# Mutating a nanobody against a DUF3168 protein

The target was a DUF3168 domain-containing protein from Nitratireductor.

Target sequence: MLDAAFELQKAVFGALAADVALTGALGGAKLYDLAPARTAYPYVMFGPASAHDWSTDTEEGSEHFFTVNVWSNGKGRREALQLMDRIDTVLKGSSLPVAGHQLVNLRREGSEIRFDEDLIAYHGLMRFRAVIEPV

Starting nanobody, numbered sequentially along the chain: QVQLQESGGGLVQAGGSLRLSCAASGSTSNIFLMGWYRQAPGKEREQVAGIVDGGITGYADSVKGRFTISRDNDTVYLQMNSLKPEDTAVYYCAAIELFLRTSDSPVDYWGQGTQVTVSS

In silico complex, binder last:
């Protein structure tokens, strides 16, 4: 279960980092587990994750929740929304190679965008759910 | 440490083809993504193509259908077909180690670059 969570994170980061439209809009592969202090906007950060047993009587599996976070200091929310839309597009029908496992399902469960008055930046939060089985 | 060595650049007429190669050496087991960037005179460096461990590829819109990236172990290739004068640039190999990224740099390793010149 923890092994699947790690491989899932690698697959997600890899798919996003390989997408030229996304990395072009970010100004590089600005995708982080924990963004360095004073990282220039925009950037993307992997957020909190959890994993749960999702076995059936006949199939072993696990259910994974994670977040993808967009930070943008553009004029208005357009940049953040465009980045979020691209992330959704990349992850939506992709057959992500989760090493040693089968990704059964990956979908976006929700999203929101807020202006952070302390950081003077937009924060786009995307929540994802994945179901993973051993191979 | 990882070292990247490009080869395969040169002069070619419009409509022609070139194949770039990039060999990675050193501590390569943690390389997760390899790819190609290019920089034309007076312009900023831009990503052209990328390939991740596991085979997912991505391309800039300006090269889709004409360029193909592939990987064989620690060597990545860029097959460039139907070349146009606007493809003239220095092409750089790039690599990213995603597991322990603590840097705000766009990539973790750069090659030295190889010149591609497409004449009309």
């Amino acid at each position: 279960m923890l092994d699947a969570a790690f491989e899932l994170q690698k697959a997600v980061f890899g798919a996003l980092a390989a997408d030229v439209a996304l990395t072009g809009a970010l100004g590089g592969a600005k995708l982080y587990d924990l963004a360095p202090a004073r990282t220039a906007y925009p950037y993307v950060m992997f957020g909190p994750a959890s994993a749960h047993d999702w076995s059936t009587d006949t199939e072993e599996g696990s259910e994974h929740f994670f977040t993808v976070n967009v930070w943008s200091n553009g004029k208005g929310r357009r940049e953040a929304l465009q980045l979020m839309d691209r992330i959704d597009t990349v992850l939506k029908g992709s057959s992500l190679p989760v090493a040693g496992h089968q990704l059964v399902n990956l979908r976006r469960e929700g999203s929101e965008i807020r202006f952070d008055e302390d950081l003077i930046a937009y924060h786009g939060l995307m929540r994802f759910r994945a179901v993973i089985e051993p191979v | 440490q990882v070292q990247l060595q490009e080869s395969g650049g040169g002069l070619v007429q419009a409509g022609g083809s070139l194949r770039l190669s990039c060999a990675a050496s050193g501590s390569t087991s943690n390389i997760f993504l390899m790819g190609w960037y290019r920089q034309a005179p007076g312009k900023e460096r831009e990503q052209v193509a990328g390939i991740v461990d596991g085979g997912i590829t991505g391309y800039a819109d300006s090269v889709k259908g004409r360029f193909t990236i592939s990987r064989d172990n620690d060597t990545v290739y860029l097959q460039m077909n139907s070349l146009k004068p606007e493809d003239t640039a220095v092409y750089y190999c790039a690599a990213i180690e995603l597991f322990l990224r603590t840097s705000d740099s766009p990539v973790d390793y750069w090659g030295q670059g190889t010149q591609v010149t497409v004449s009309s």

However plausible they seem, all structures and binding effects here were computed, not measured.

## Y59E/T102S

The first variant, Y59E/T102S, was predicted to be helpful and became the parent sequence. Before and after, position 59 in CDR2 only grazed target V20, and position 102 in CDR3 only grazed target P36. Binder F99 even lost its packing against target K10, so the contacts did not explain the gain.

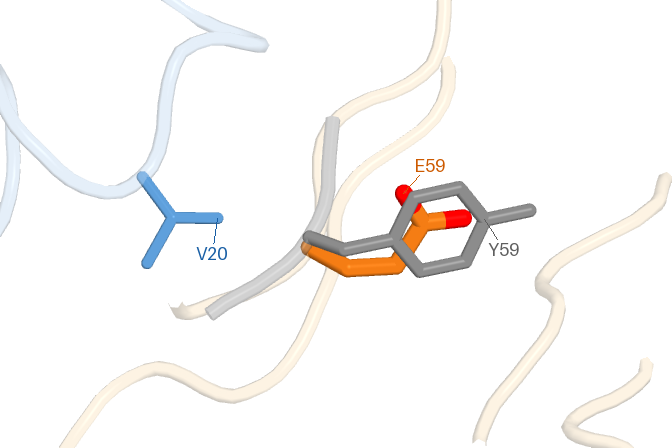
Y59E beside target V20, with the old side chain in gray, the new one in orange and the target in blue. In every panel, a dashed line is a polar contact in that particular model; the text counts only contacts that most of the models share.

## G50E

G50E was predicted to be very harmful. This CDR2 glycine had sat just within reach of target A18 and V20, and with glutamate the nanobody could not be placed reliably. There was probably little room for a large side chain here.

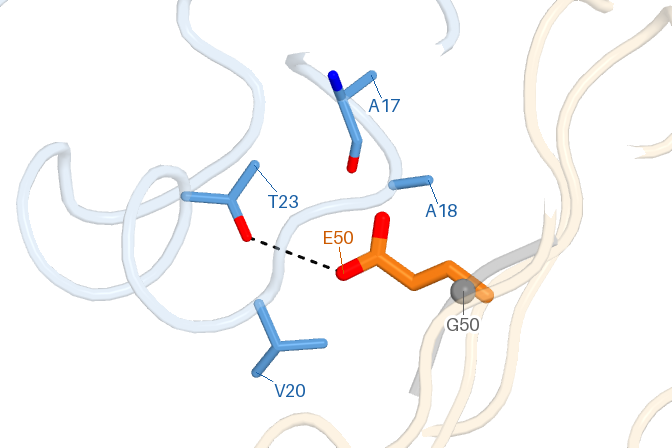
G50E with target A17, A18, V20 and T23.

## I56M

The prediction for I56M, also in CDR2, was harmful. Isoleucine had rested against target A15 and P97, whereas methionine left the binding mode uncertain. That small nonpolar patch may suit a compact, branched side chain better than a long, flexible one.

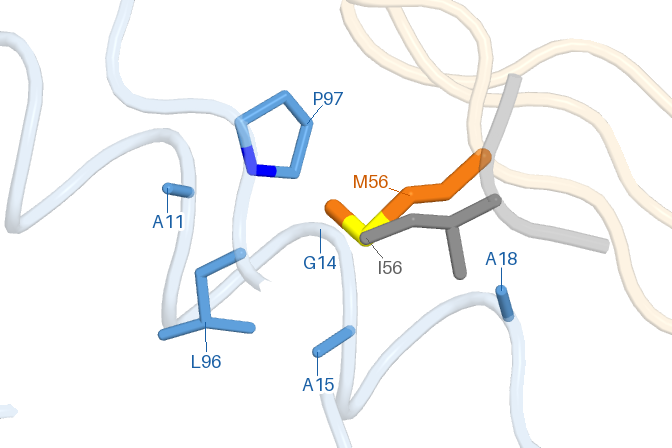
I56M with target residues including A15, L96 and P97.

## L100M/S102F

In CDR3, L100M/S102F was predicted to be severely harmful. Binder L100 had made no lasting target contact and S102 had only brushed target P36, yet the variant yielded no dependable complex. The bulky ring may have crowded the loop, although neither mutation was tested alone.

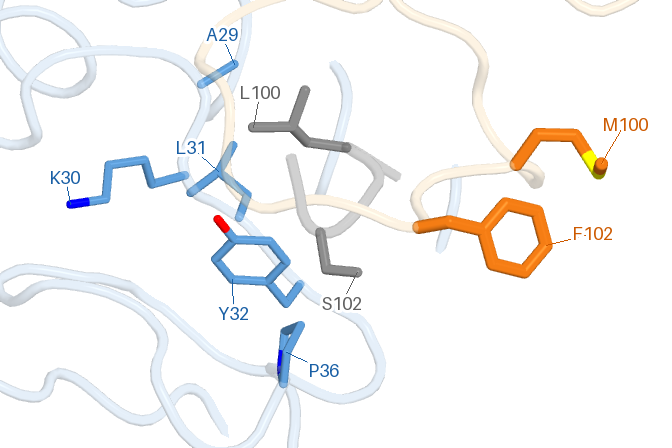
L100M/S102F laid onto the earlier design's pose, near target A29 to Y32 and P36.

## G54N

G54N came out as helpful in the prediction and joined the parent sequence. Glycine at this CDR2 position had scarcely reached target P97, while asparagine settled against it. Binder S103 also gained packing against target P36. A modest side chain seemed to fill unused space beside P97.

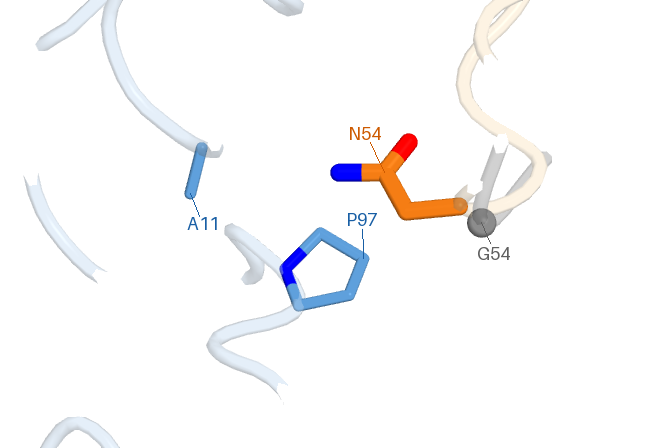
G54N with target A11 and P97.

## E59Y/P106D

E59Y/P106D was predicted to be harmful. The restored tyrosine skimmed target A18 and V20, and the CDR3 aspartate pressed against target G28 and A29, which proline had only grazed. Binder D53 gained a salt bridge to target K10, binder N54 a hydrogen bond to the backbone of target P97, and binder R101 packing against target Y32. These added contacts did not account for the setback, a reminder that more contact need not mean a better design.

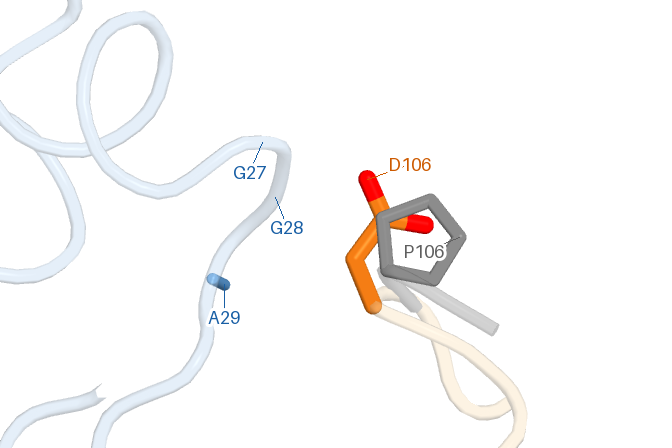
P106D with target G27, G28 and A29.

## L100I/P106R

Together, L100I/P106R were predicted to be very harmful. In the parent sequence, binder L100 now lay against target Y32, and P106 lightly met the target loop from G27 to A29. The variant had no trustworthy placement. Proline restricts the backbone, so its loss may have loosened CDR3, but L100I could also have contributed.

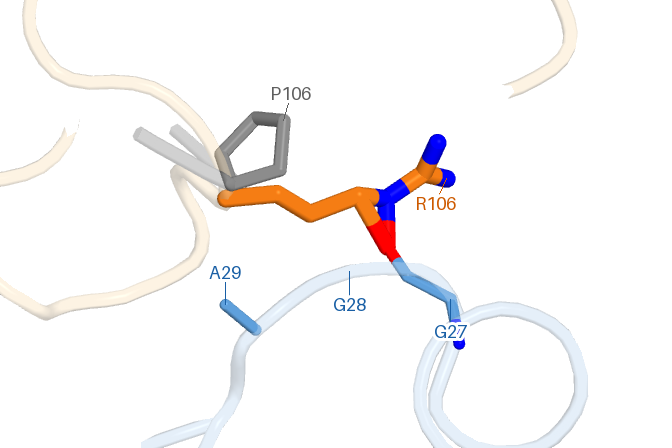
P106R beside the target's G27, G28 and A29.

## E59Q/F99T

A harmful effect was predicted for E59Q/F99T. Position 59 kept its faint contact with target V20. In CDR3, however, phenylalanine had nestled among target F6, Q9, F13 and D33, and threonine hardly reached F6. Binder L98 and S103 also lost their packing against target F6 and P36, respectively, though binder P106 gained a backbone hydrogen bond with target A29. Removing the ring from its aromatic neighbours was the likelier cause.

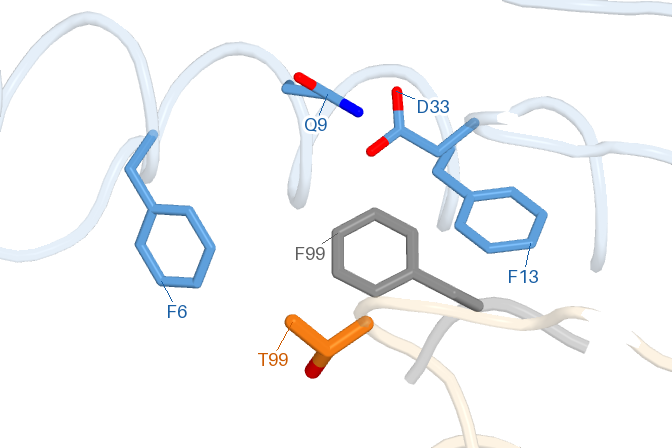
F99T with target F6, Q9, F13 and D33.

## T57S/P106D

T57S/P106D was predicted to be highly harmful. T57 in CDR2 had only marginal contact with target A18, as P106 had with the target's G27 to A29 loop, and no reliable arrangement emerged after the mutations. This again suggested a structural role for the proline, without isolating it.

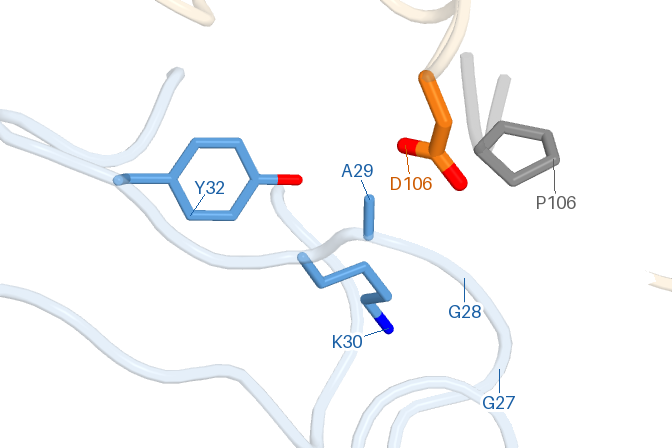
P106D with target G27 to K30 and Y32.

## N54D/S102F

For N54D/S102F, the predicted effect was very harmful. Binder N54 had leaned on target P97 and S102 had just reached target Y32, but the variant could not be positioned with confidence. A new negative charge in CDR2, a bulky ring in CDR3, or both might have been responsible.

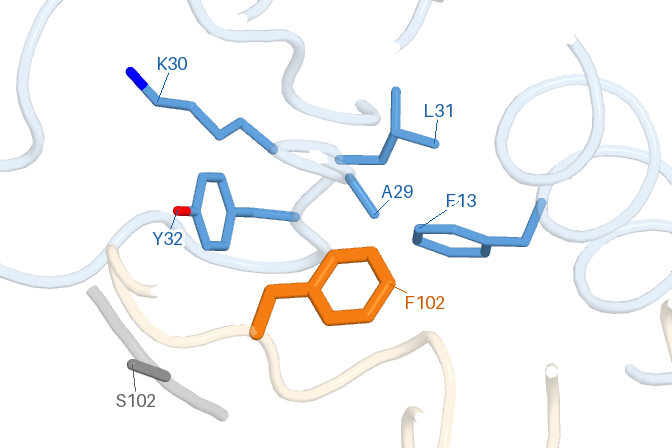
S102F laid onto the earlier design's pose, with target F13 and A29 to Y32.

## I56V/L98S

I56V/L98S was predicted to be helpful, and both mutations entered the parent sequence. Valine kept the packing against target P97 but not A15. In CDR3, serine gave up leucine's contacts with target F6 and K10 and found no steady partner.

The nanobody also shifted. Binder D53 formed a salt bridge with target K10, binder F99 traded target D33 for K10, and binder L100 took up D33, while binder S103 lost its packing against target P36. Smaller side chains may have let the loops seat better, though neither mutation could be credited alone.

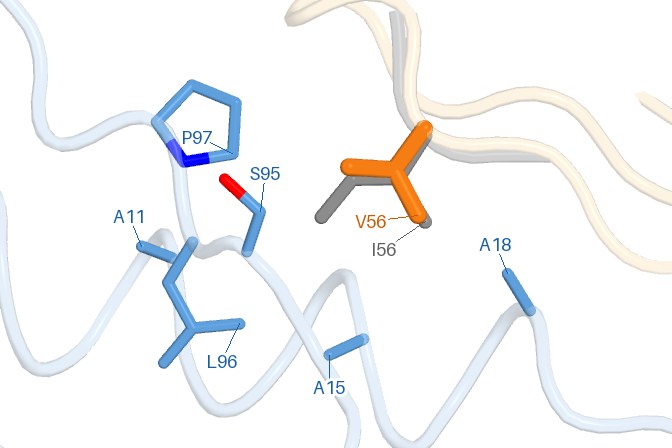
I56V with target residues including A15, A18 and P97.

## G50F/G58F

The CDR2 pair G50F/G58F was predicted to be severely harmful. Binder G50 had no persistent target contact, and G58 only skimmed target A18 and V20. With the two rings, no credible binding mode appeared. As with G50E, added bulk probably crowded the interface or disturbed the nanobody itself.

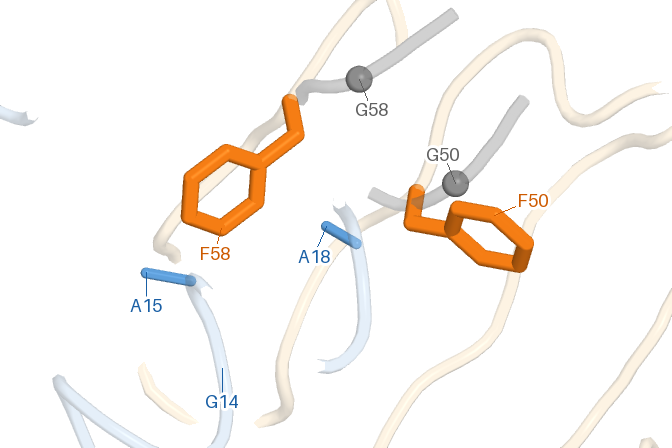
G50F/G58F with target G14, A15 and A18.

## N54L

On its own, N54L was predicted to be very harmful. Leucine lay against target P97 just as asparagine had, so the contacts offered no explanation. Perhaps asparagine's polarity, or its tolerance of backbone shapes typical of glycine, suited this part of CDR2.

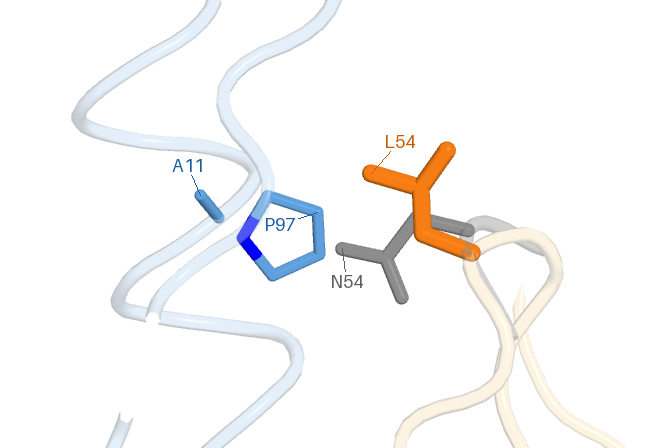
N54L with target A11 and P97.

## S102V

S102V was harmful, according to the prediction. Both side chains merely brushed target P36, but further along CDR3, P106 lost its backbone hydrogen bond with target A29. A branched side chain may have nudged the loop out of position, which would fit the earlier gain in the variant that replaced threonine with serine.

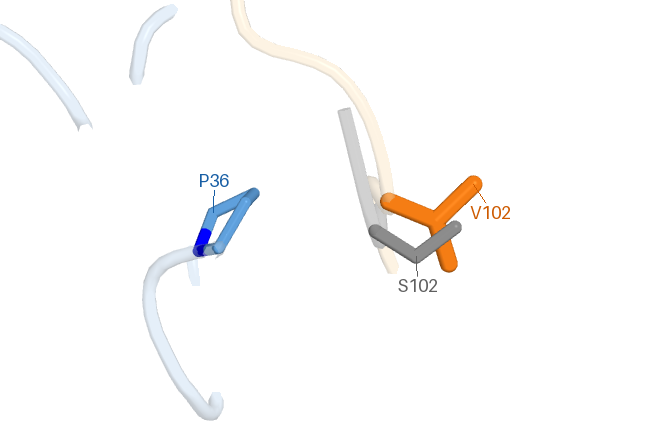
S102V beside target P36.

## F99L/S103H

A strongly harmful effect was predicted for F99L/S103H. Binder F99 had fitted against target F6, Q9, K10 and F13, and binder S103 had made a backbone hydrogen bond to target Y32. The variant's placement was uncertain. Leucine may have been a poor substitute for the flat ring, or histidine too large for its place in CDR3.

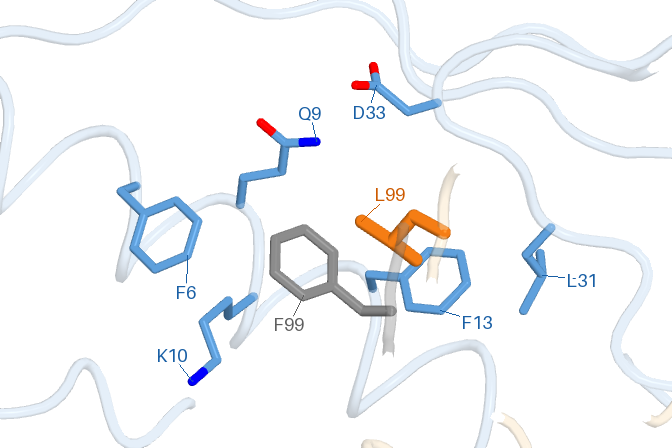
F99L with target residues including F6, Q9, K10 and F13.

## E59V/D104A

E59V/D104A was predicted to be helpful and was carried forward. Valine grazed target V20 as glutamate had, and alanine in CDR3 kept aspartate's packing against target T39. The unchanged contacts did not explain the gain, although removing two negative charges may have lowered the cost of shedding water at the interface.

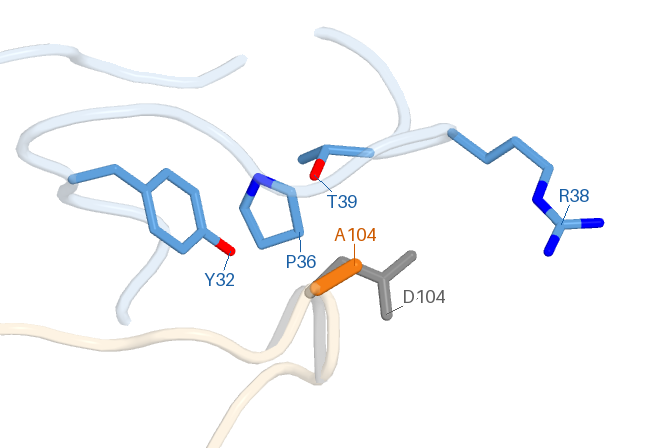
D104A with target Y32, P36, R38 and T39.

## G54N/I56V/Y59V/L98S/T102S/D104A

That last variant was the best overall. It carried six mutations, had a confidently modelled interface and was predicted to be far better than the starting nanobody.

Final sequence: QVQLQESGGGLVQAGGSLRLSCAASGSTSNIFLMGWYRQAPGKEREQVAGIVDNGVTGVADSVKGRFTISRDNDTVYLQMNSLKPEDTAVYYCAAIESFLRSSASPVDYWGQGTQVTVSS

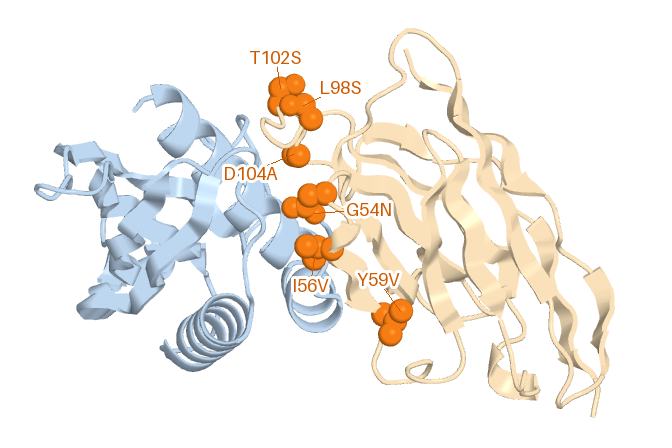
The whole final complex, with the target in pale blue, the binder in pale orange and side chains that differ from the start as orange spheres.

So what did this target want from a binder? Along its helices, the predictions favored aromatic and aliphatic side chains. Binder F99 covered target F6, Q9, K10 and F13, binder F32 met target K10, F13 and G14, and binder L33 and V52 lay against target A17 and G14, respectively. Polar contacts completed this face: binder D53 paired with target K10, and framework Q47 rested on target V20 while hydrogen-bonding to target T23. Of these binder positions, only 99 was varied.

At the target's loops, the predictions favored compact residues and backbone hydrogen bonds. Binder N54 and V56 met target P97, binder I96 met target A29, and binder A104 met target T39. Binder R101 and P106 hydrogen-bonded to the backbone of target A29, while binder R101 and S103 engaged target Y32. The best design also had serines at 98 and 102 and valine at 59.

The predictions argued against large side chains at binder position 50, leucine at 54, methionine at 56 and bulkier replacements for serine at 102. They also favored keeping binder F99 and P106, although that evidence came only from paired mutations.